# Editing a nanobody against a Vibrio vulnificus recombinase family protein

How can one loop satisfy a strand's polar backbone while also covering hydrophobic side chains that lie among charged ones? That was the problem posed by this site on a recombinase family protein from Vibrio vulnificus, possibly a single domain of it. All structures and binding outcomes here were computed, and experiments might show otherwise.

Target sequence: MKLGLIADDRDRDIQMRALCPVCDEVVVGDMTLLLSRLSPSDVVLVWRIDKLGRSLDELSKRIKDVHSAGAEVRFLHEHVSSRDLEVSQLIEVMRKLEV

Starting nanobody: QVQLVETGGGLVQTGGSLRLSCKASGRTISDYTMGWFRQAPGKERDFVAKISGSGGSTTYADSVKGRFTISRDNASNMVYLLMNNLKPEDTAVYYCAAVHESIIPIRNTNSNYYWGQGTQVTVSS

Structure prediction before any mutation:
């Protein structure tokens, strides 16, 4: 299943327009609800990286939670996945530098 | 985690009326869009009606508009479908369905909704 996550902000319409053609459903603003609907091998689609998290800590935690459910995140604007080696390594290095 | 049980199905003559009930458990349904779907033998499951969590917005399939009324009682965790002026074409298994209001289904699949087990409605001529 392909699940979209939309930040409930001023960019709601743009996010919906980008996600509607490629998702089976969209969740608005509720990460806990999104996580409760995930099954292994599902894909979470997000328009842009900043729509998944407002800080590196939040972004890292949310990616970790999606991976724990056996799923991955794909970012449409940046054309990357949370499981890409480069993305995973970069996030981990940046987390270790935040002291 | 929403469990749905439909009741009120049965055999009725053309022109008759029937009221279906759906009891929800596991969670309160006030944050859920509730709906009714039906499936005739050899056909796909078709949309019948839906109602918002507050009850303020209802939508009906064209084939039932003006004859069927969806309603809800959030205090009792119940959803109803009042079916008037029944026709043989209304013969089907009727399913209660639920989805959280923060979820916007794009493709109608079984995984988008919680489903009841269904109740049979048979309209004789």
């Amino acid at each position: 299943m392909k699940l979209g996550l939309i930040a409930d902000d001023r960019d709601r319409d743009i996010q919906m327009r980008a996600l509607c053609p490629v998702c089976d459903e969209v969740v608005v603003g509720d990460m806990t609800l999104l996580l409760s609907r995930l099954s292994p091998s599902d894909v979470v689609l997000v328009w842009r990286i900043d729509k998944l998290g407002r800080s590196l800590d939040e972004l890292s935690k949310r990616i970790k939670d999606v991976h724990s459910a056996g799923a991955e995140v794909r970012f449409l604007h940046e054309h990357v996945s949370s499981r890409d080696l480069e993305v995973s390594q970069l996030i981990e290095v940046m987390r270790k530098l935040e002291v | 985690q929403v469990q749905l049980v439909e009741t009120g199905g049965g055999l009725v003559q053309t022109g008759g009326s029937l009221r279906l009930s759906c009891k929800a458990s596991g969670r309160t349904i006030s944050d859920y869009t509730m709906g009714w779907f039906r499936q005739a033998p050899g056909k796909e499951r078709d949309f019948v009606a839906k109602i918002s969590g507050s009850g303020g917005s209802t939508t009906y399939a064209d084939s039932v508009k003006g004859r069927f009324t969806i309603s809800r009682d959030n205090a009792s965790n119940m959803v109803y479908l009042l079916m008037n002026n029944l026709k043989p074409e209304d013969t089907a298994v009727y399913y209660c369905a639920a989805v959280h209001e923060s979820i916007i289904p794009i493709r109608n699949t079984n995984s988008n909704y919680y489903w009841g087990q269904g109740t049979q409605v048979t309209v004789s001529s």

Numbering is sequential along each chain, and all edits were to the nanobody, whose positions 100 to 112 lay in CDR3. This loop ran alongside the target's E25 to V28 strand and reached helical residues on either side. Each variant was compared with the parent, the best design up to that point.

Variant 1 was D31T/I103V. The binder's D31, in CDR1, had no lasting contact, while I103 rested against target E25, L33 and R37. The mutant was predicted to bind more avidly than the start and became the parent. V103 kept the same neighbours, T31 stayed clear, and I104 lost its contacts with target M16 and V28. These changes did not explain the gain.

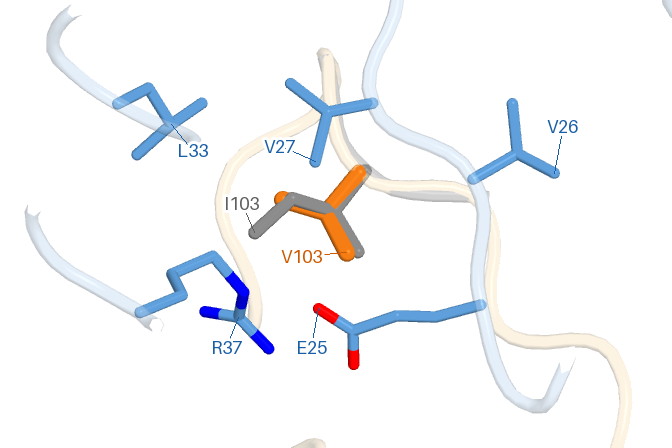
I103V near target E25, L33 and R37, with the old side chain gray, the new one orange and target residues blue. Throughout, dashed lines are the polar contacts of just the one model drawn; some don't hold up in repeat predictions, and the text doesn't count them.

Variant 2 was S102R/I106N. S102 shared a backbone hydrogen bond with target V28; I106 shared one with D24 and lay against C20, D24 and E25. Carrying these edits, the binder was expected to attach far less firmly. No reliable pose emerged. A polar amide may have suited the isoleucine's niche poorly, though either edit could have been responsible.

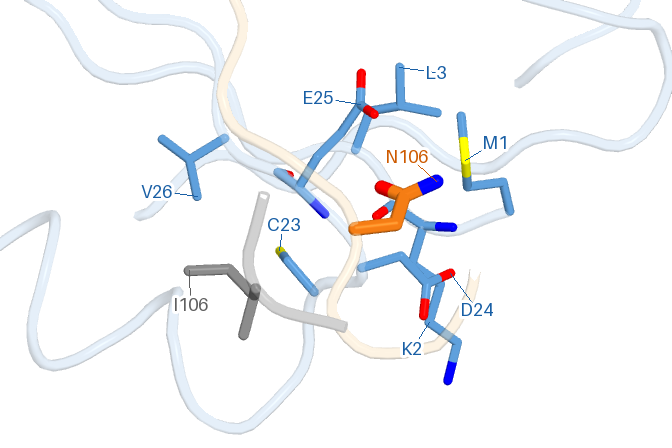
I106N overlaid on the parent's pose, near target C23 to V26.

Variant 3 was I104M/R107N. I104 bonded to target V26 and R107 to D24, both backbone to backbone, and R107 also leaned on D24. Following the edits, predicted binding was greatly reduced, and the loop's position was uncertain. Isoleucine branches at its β-carbon, which favors strand geometry, so methionine may have held the pairing less well.

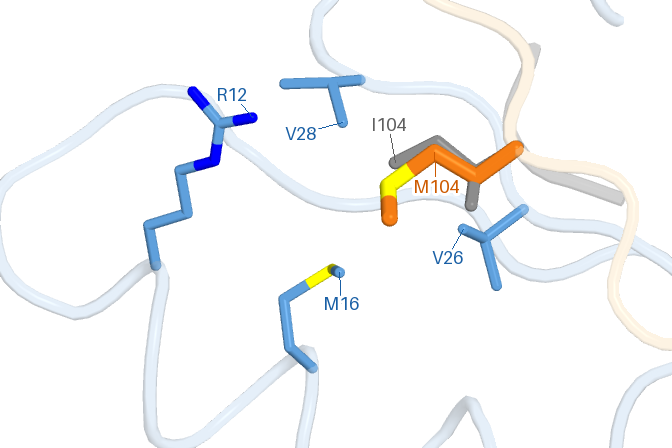
I104M near target M16, V26 and V28.

Variant 4 brought V103A/I106K. V103 touched target E25, L33 and R37, while I106 sat by C20, D24 and E25. The pair badly hurt predicted binding, leaving no trustworthy complex. Lysine might seem suited to the nearby acids, but both edits gave up branched hydrophobic side chains, which plausibly mattered more.

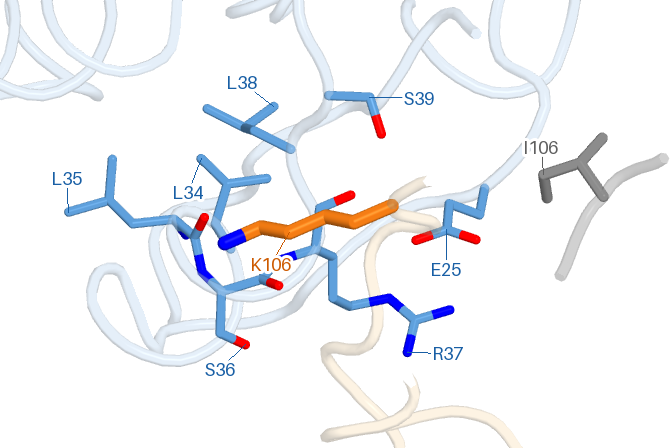
I106K overlaid on the parent's pose, with target E25 and L34 to S39.

Variant 5 was V103Y/T109A. V103 nestled among target E25, L33 and R37, and T109 grazed M1. This mutant was predicted to bind far less avidly than the parent. The model could not place it securely. Tyrosine may have been too bulky for the valine's space, although T109A was not tested alone.

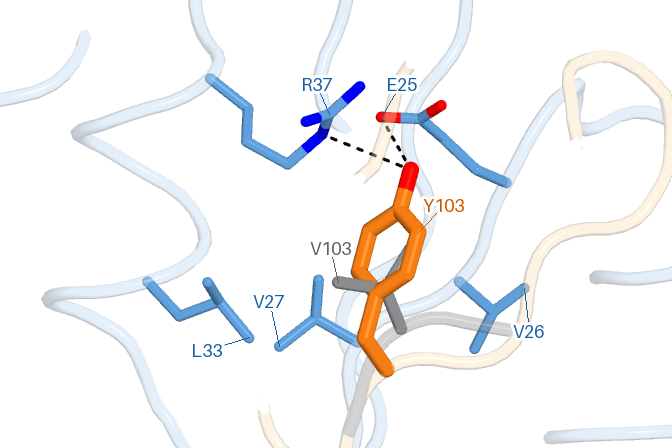
V103Y near target E25, L33 and R37.

Variant 6 was S111W/N112Y. S111 brushed target M1 and R37, while N112 hydrogen-bonded to E25 and, through its backbone, to R37. With these edits, the binder was expected to hold on much less firmly. No dependable arrangement was found. The aromatic rings may have crowded a polar corner and broken the bond to E25.

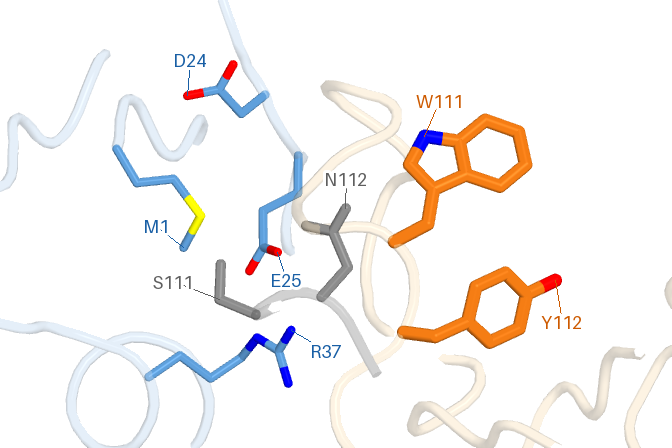
S111W/N112Y overlaid on the parent's pose, near target M1, E25 and R37.

Variant 7 was S102G/T109I. S102 paired with the backbone of target V28, and T109 only skimmed M1. After these edits, computed binding fell sharply, with no convincing pose. Glycine can make the same backbone bond, but its flexibility may have loosened the strand; isoleucine's share in the loss was unknown.

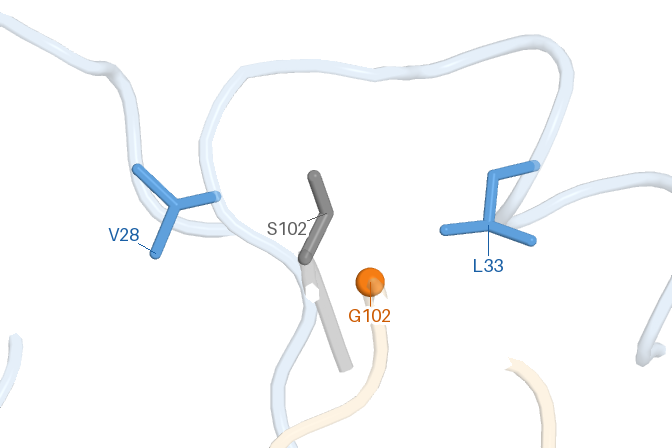
S102G near target V28 and L33.

Variant 8 tried I104L/I106L. The isoleucines bonded to the backbones of target V26 and D24 respectively, with I106 also against C20, D24 and E25. The change was very harmful to predicted binding, and the docking was unresolved. Leucine is equally large and similarly hydrophobic but branches farther out, suggesting that shape mattered at one or both positions.

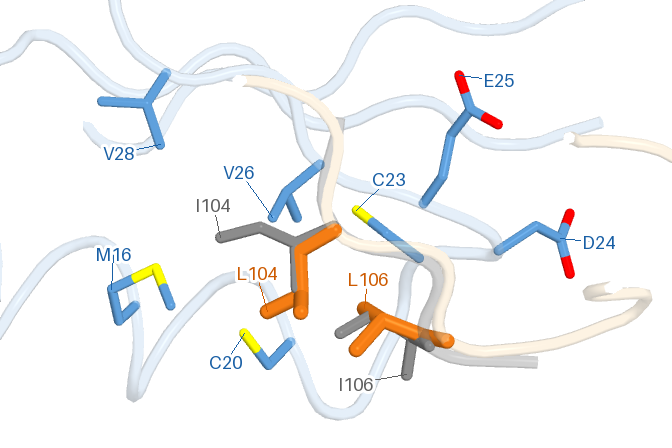
I104L/I106L near target M16, C20, V26 and V28.

Variant 9 was I106T/S111G. I106 lay against target C20, D24 and E25, and S111 made glancing contact with M1 and R37. The mutant was expected to bind much less avidly than the parent. Its pose remained doubtful. Threonine keeps the β-branch but is smaller and polar, so branching alone may not have sufficed; glycine could also have slackened the loop.

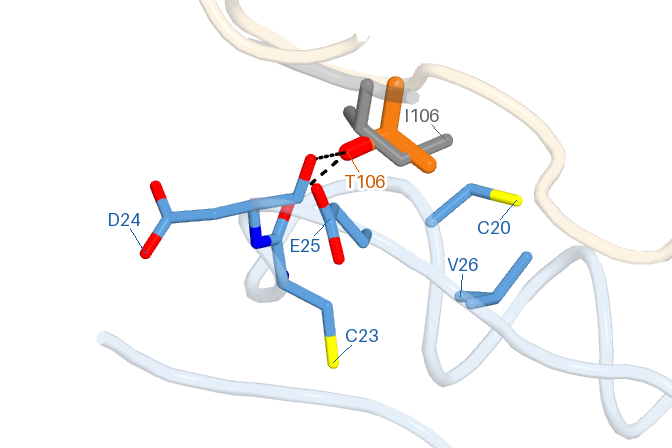
I106T near target C20 and C23 to V26.

Variant 10 was H100I/S102F. H100 rested on target L33, and S102 bonded to the V28 backbone. Carrying this pair, the binder was predicted to attach far more weakly, with no credible placement. Added hydrophobicity near L33 was apparently not enough, perhaps because the new shapes fitted poorly.

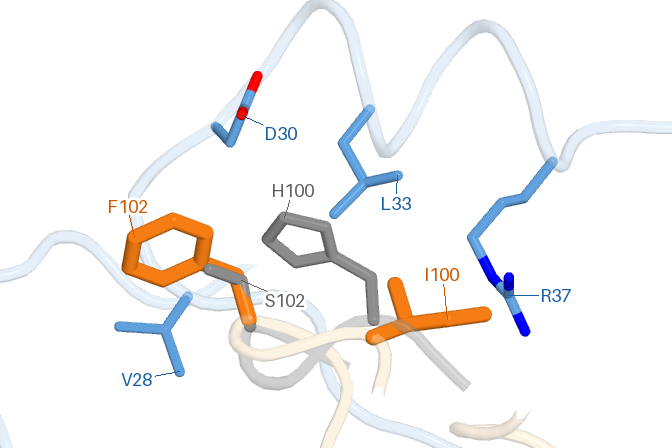
H100I/S102F near target V28, D30, L33 and R37.

Variant 11 was I106N/R107H. Both original residues touched target D24 and bonded to its backbone, and I106 also reached C20 and E25. Following these edits, modelled binding was greatly reduced. No pose could be trusted. Since variant 2 also carried I106N, suspicion fell on that edit, without proof.

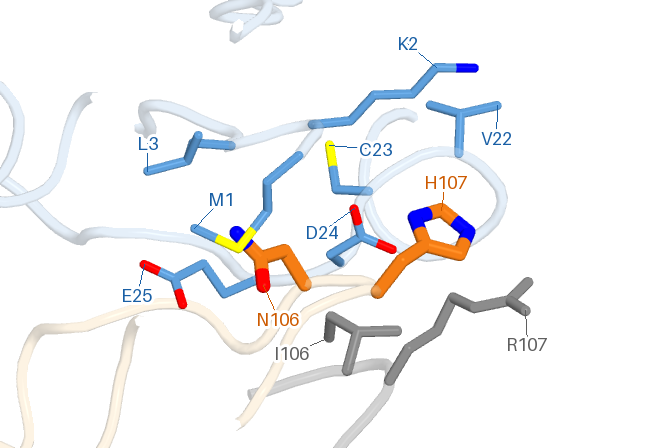
I106N/R107H overlaid on the parent's pose, near target V22 to E25.

Variant 12 introduced H100R/S111Y. H100 lay on target L33, while S111 was at the fringe of M1 and R37. The edits severely hurt predicted binding, and the complex was poorly defined. Arginine may have been repelled by target R37, or tyrosine may have lacked room.

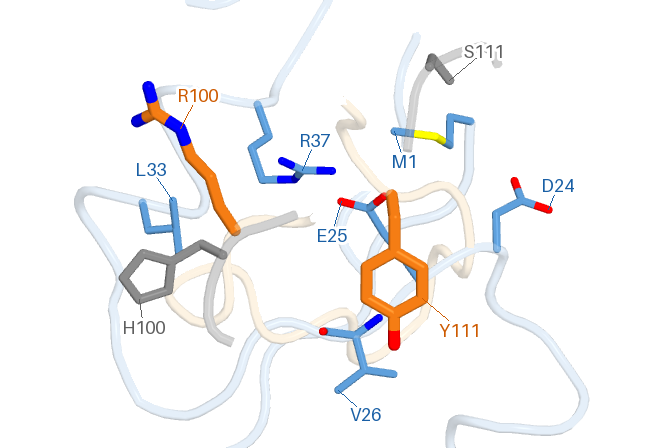
H100R/S111Y overlaid on the parent's pose, near target M1, E25, L33 and R37.

Variant 13 was S102W/V103D. S102 paired with target V28, and V103 contacted E25, L33 and R37. This mutant was predicted to bind far less avidly than the parent. It had no reliable pose. Aspartate put a negative charge where hydrophobic L33 and acidic E25 had met valine, a likely penalty, and tryptophan's bulk may have added to it.

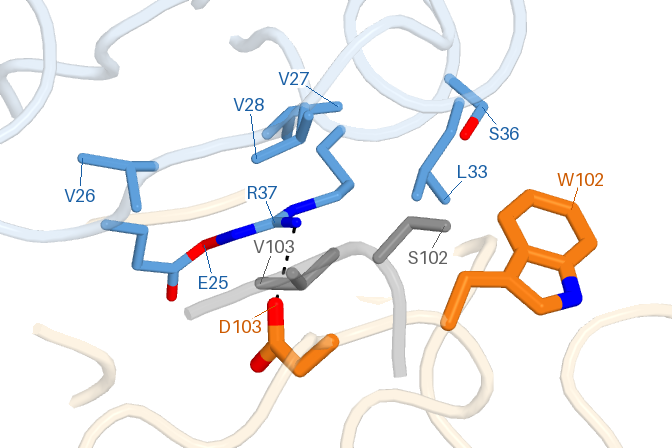
S102W/V103D near target E25, V28, L33 and R37.

Variant 14 was T109S/N112S. T109 grazed target M1, and N112 hydrogen-bonded to E25 and R37. Carrying both serines, the binder was expected to attach more firmly, and it became the parent. S112 kept those bonds, while S109 had no persistent contact. I104 regained target M16, and I106 shifted its side-chain contact from D24 to V26. Smaller polar residues may have let the loop settle more closely.

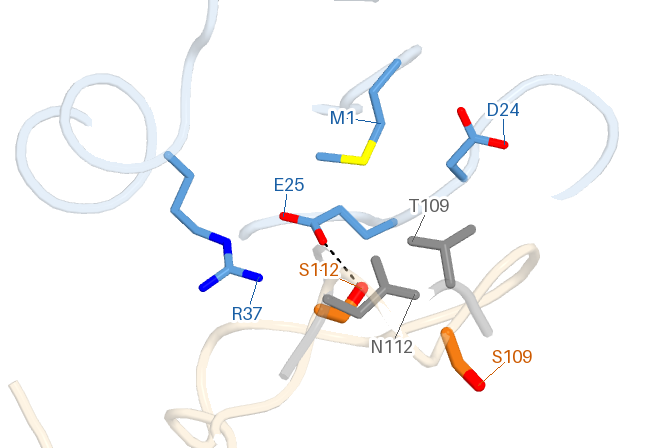
T109S/N112S near target M1, D24, E25 and R37.

Variant 15 was P105N/R107F. P105 brushed target D24 and E25. Besides pairing with D24, R107 now leaned on P21 and hydrogen-bonded to the backbones of P21 and C23. After the edits, predicted binding dropped steeply, leaving the pose uncertain. Losing proline's rigidity could have disordered the loop, or phenylalanine could have fitted badly against the polar backbone.

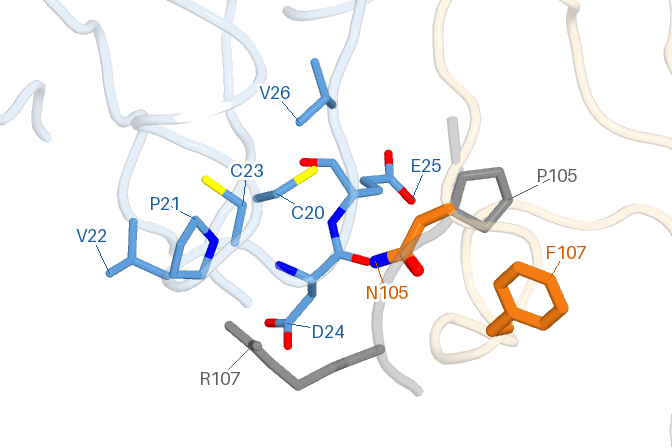
P105N/R107F overlaid on the parent's pose, near target C20 to V26.

Variant 16 paired I104L/S112V. I104 touched target M16 and bonded to V26, while S112 bonded to E25 and R37. The pair did great harm to computed binding, and no secure pose resulted. Valine had no hydroxyl to offer E25, and leucine again removed the β-branch at 104; either might have been enough.

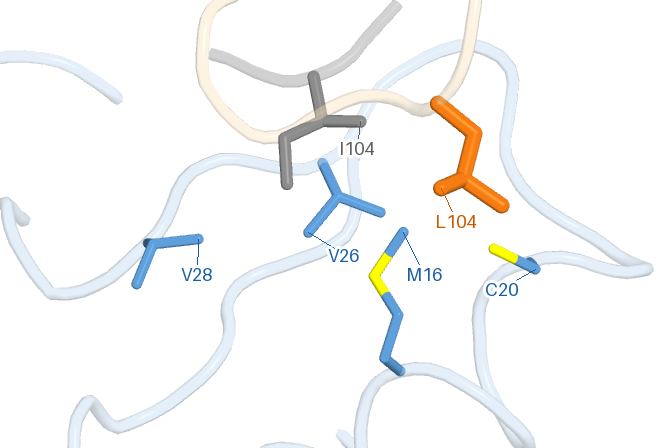
I104L overlaid on the parent's pose, near target M16, C20, V26 and V28.

Variant 17 was G53S/S102R. The binder's G53, in CDR2, had no lasting contact, and S102 paired with the backbone of target V28. The mutant was predicted to bind more avidly and became the parent. S53 stayed off the target. R102 kept the pairing, added a side-chain hydrogen bond to the V28 backbone and lay against target D30, whose charge may have favored it. G53S could have contributed indirectly, but variant 2's loss now pointed more strongly to I106N.

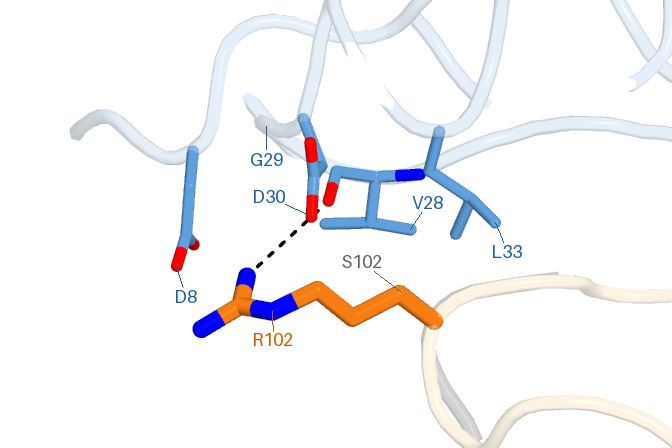
S102R near target D8, V28, G29 and D30.

Variant 18 was R102W/I104H. R102 engaged target V28 and D30, while I104 touched M16 and V28 and bonded to V26. With these edits, the binder was expected to attach far less firmly. The model gave no dependable complex. The likely costs were the loss of arginine's reach to the backbone and a polar ring on a hydrophobic patch.

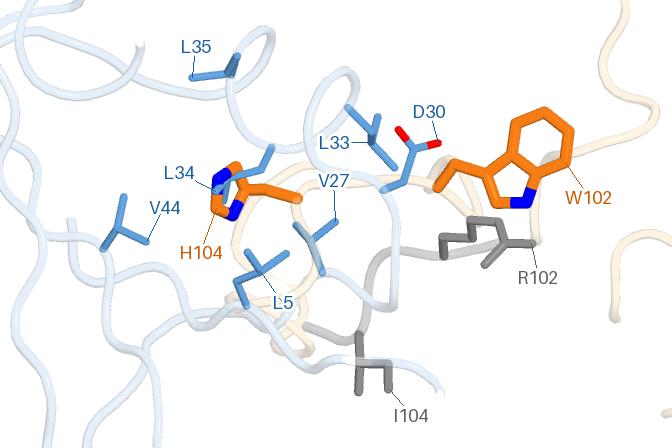
R102W/I104H overlaid on the parent's pose, with target V27, D30 and L33.

Variant 19 was V103I/R107G. V103 contacted target E25, L33 and R37; R107 leaned on P21 and bonded to the backbones of C20, P21, C23 and D24. Following the edits, predicted binding was essentially unaltered, and the parent was kept. I103 had the same neighbours as valine, and G107 had no lasting contact. I106 gained target C23 and D24, and S109 bonded to the D24 backbone, perhaps compensating. Losing the arginine was therefore unlikely by itself to explain the earlier losses involving 107.

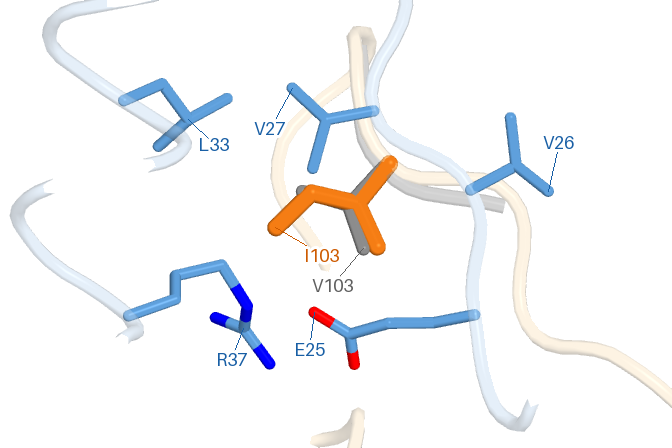
V103I near target E25, L33 and R37.

The best design was variant 17, carrying D31T/G53S/S102R/I103V/T109S/N112S. It was predicted to bind far better than the start, with moderate confidence in the modelled interface.

Final nanobody: QVQLVETGGGLVQTGGSLRLSCKASGRTISTYTMGWFRQAPGKERDFVAKISSSGGSTTYADSVKGRFTISRDNASNMVYLLMNNLKPEDTAVYYCAAVHERVIPIRNSNSSYYWGQGTQVTVSS

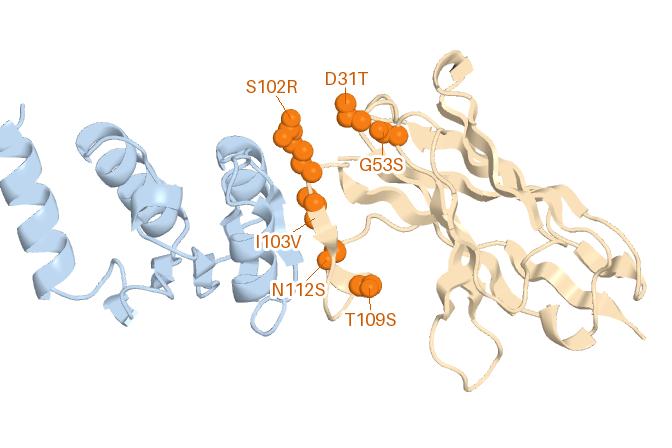
The final complex, with the target pale blue, the binder pale orange and side chains that differ from the start as orange spheres.

The predictions favored a CDR3 that paired its backbone with target V28, V26 and D24 through positions 102, 104 and 106. They favored isoleucine at 104, against target M16 and V28, and at 106, against C20, E25 and V26. Position 103 suited valine or isoleucine beside target L33, which H100 also covered. Arginine suited 102, near target D30, and a small hydrogen-bonding residue suited 112, facing E25. R107 bound the backbone around target P21 in the model but appeared dispensable in one setting.

Because edits always came in pairs, the cautions remained inferences. The predictions argued against replacing I104 or I106, even with leucine; against alanine, tyrosine or aspartate at 103; against glycine or aromatic rings at 102; and against bulky or nonpolar side chains at 111 and 112.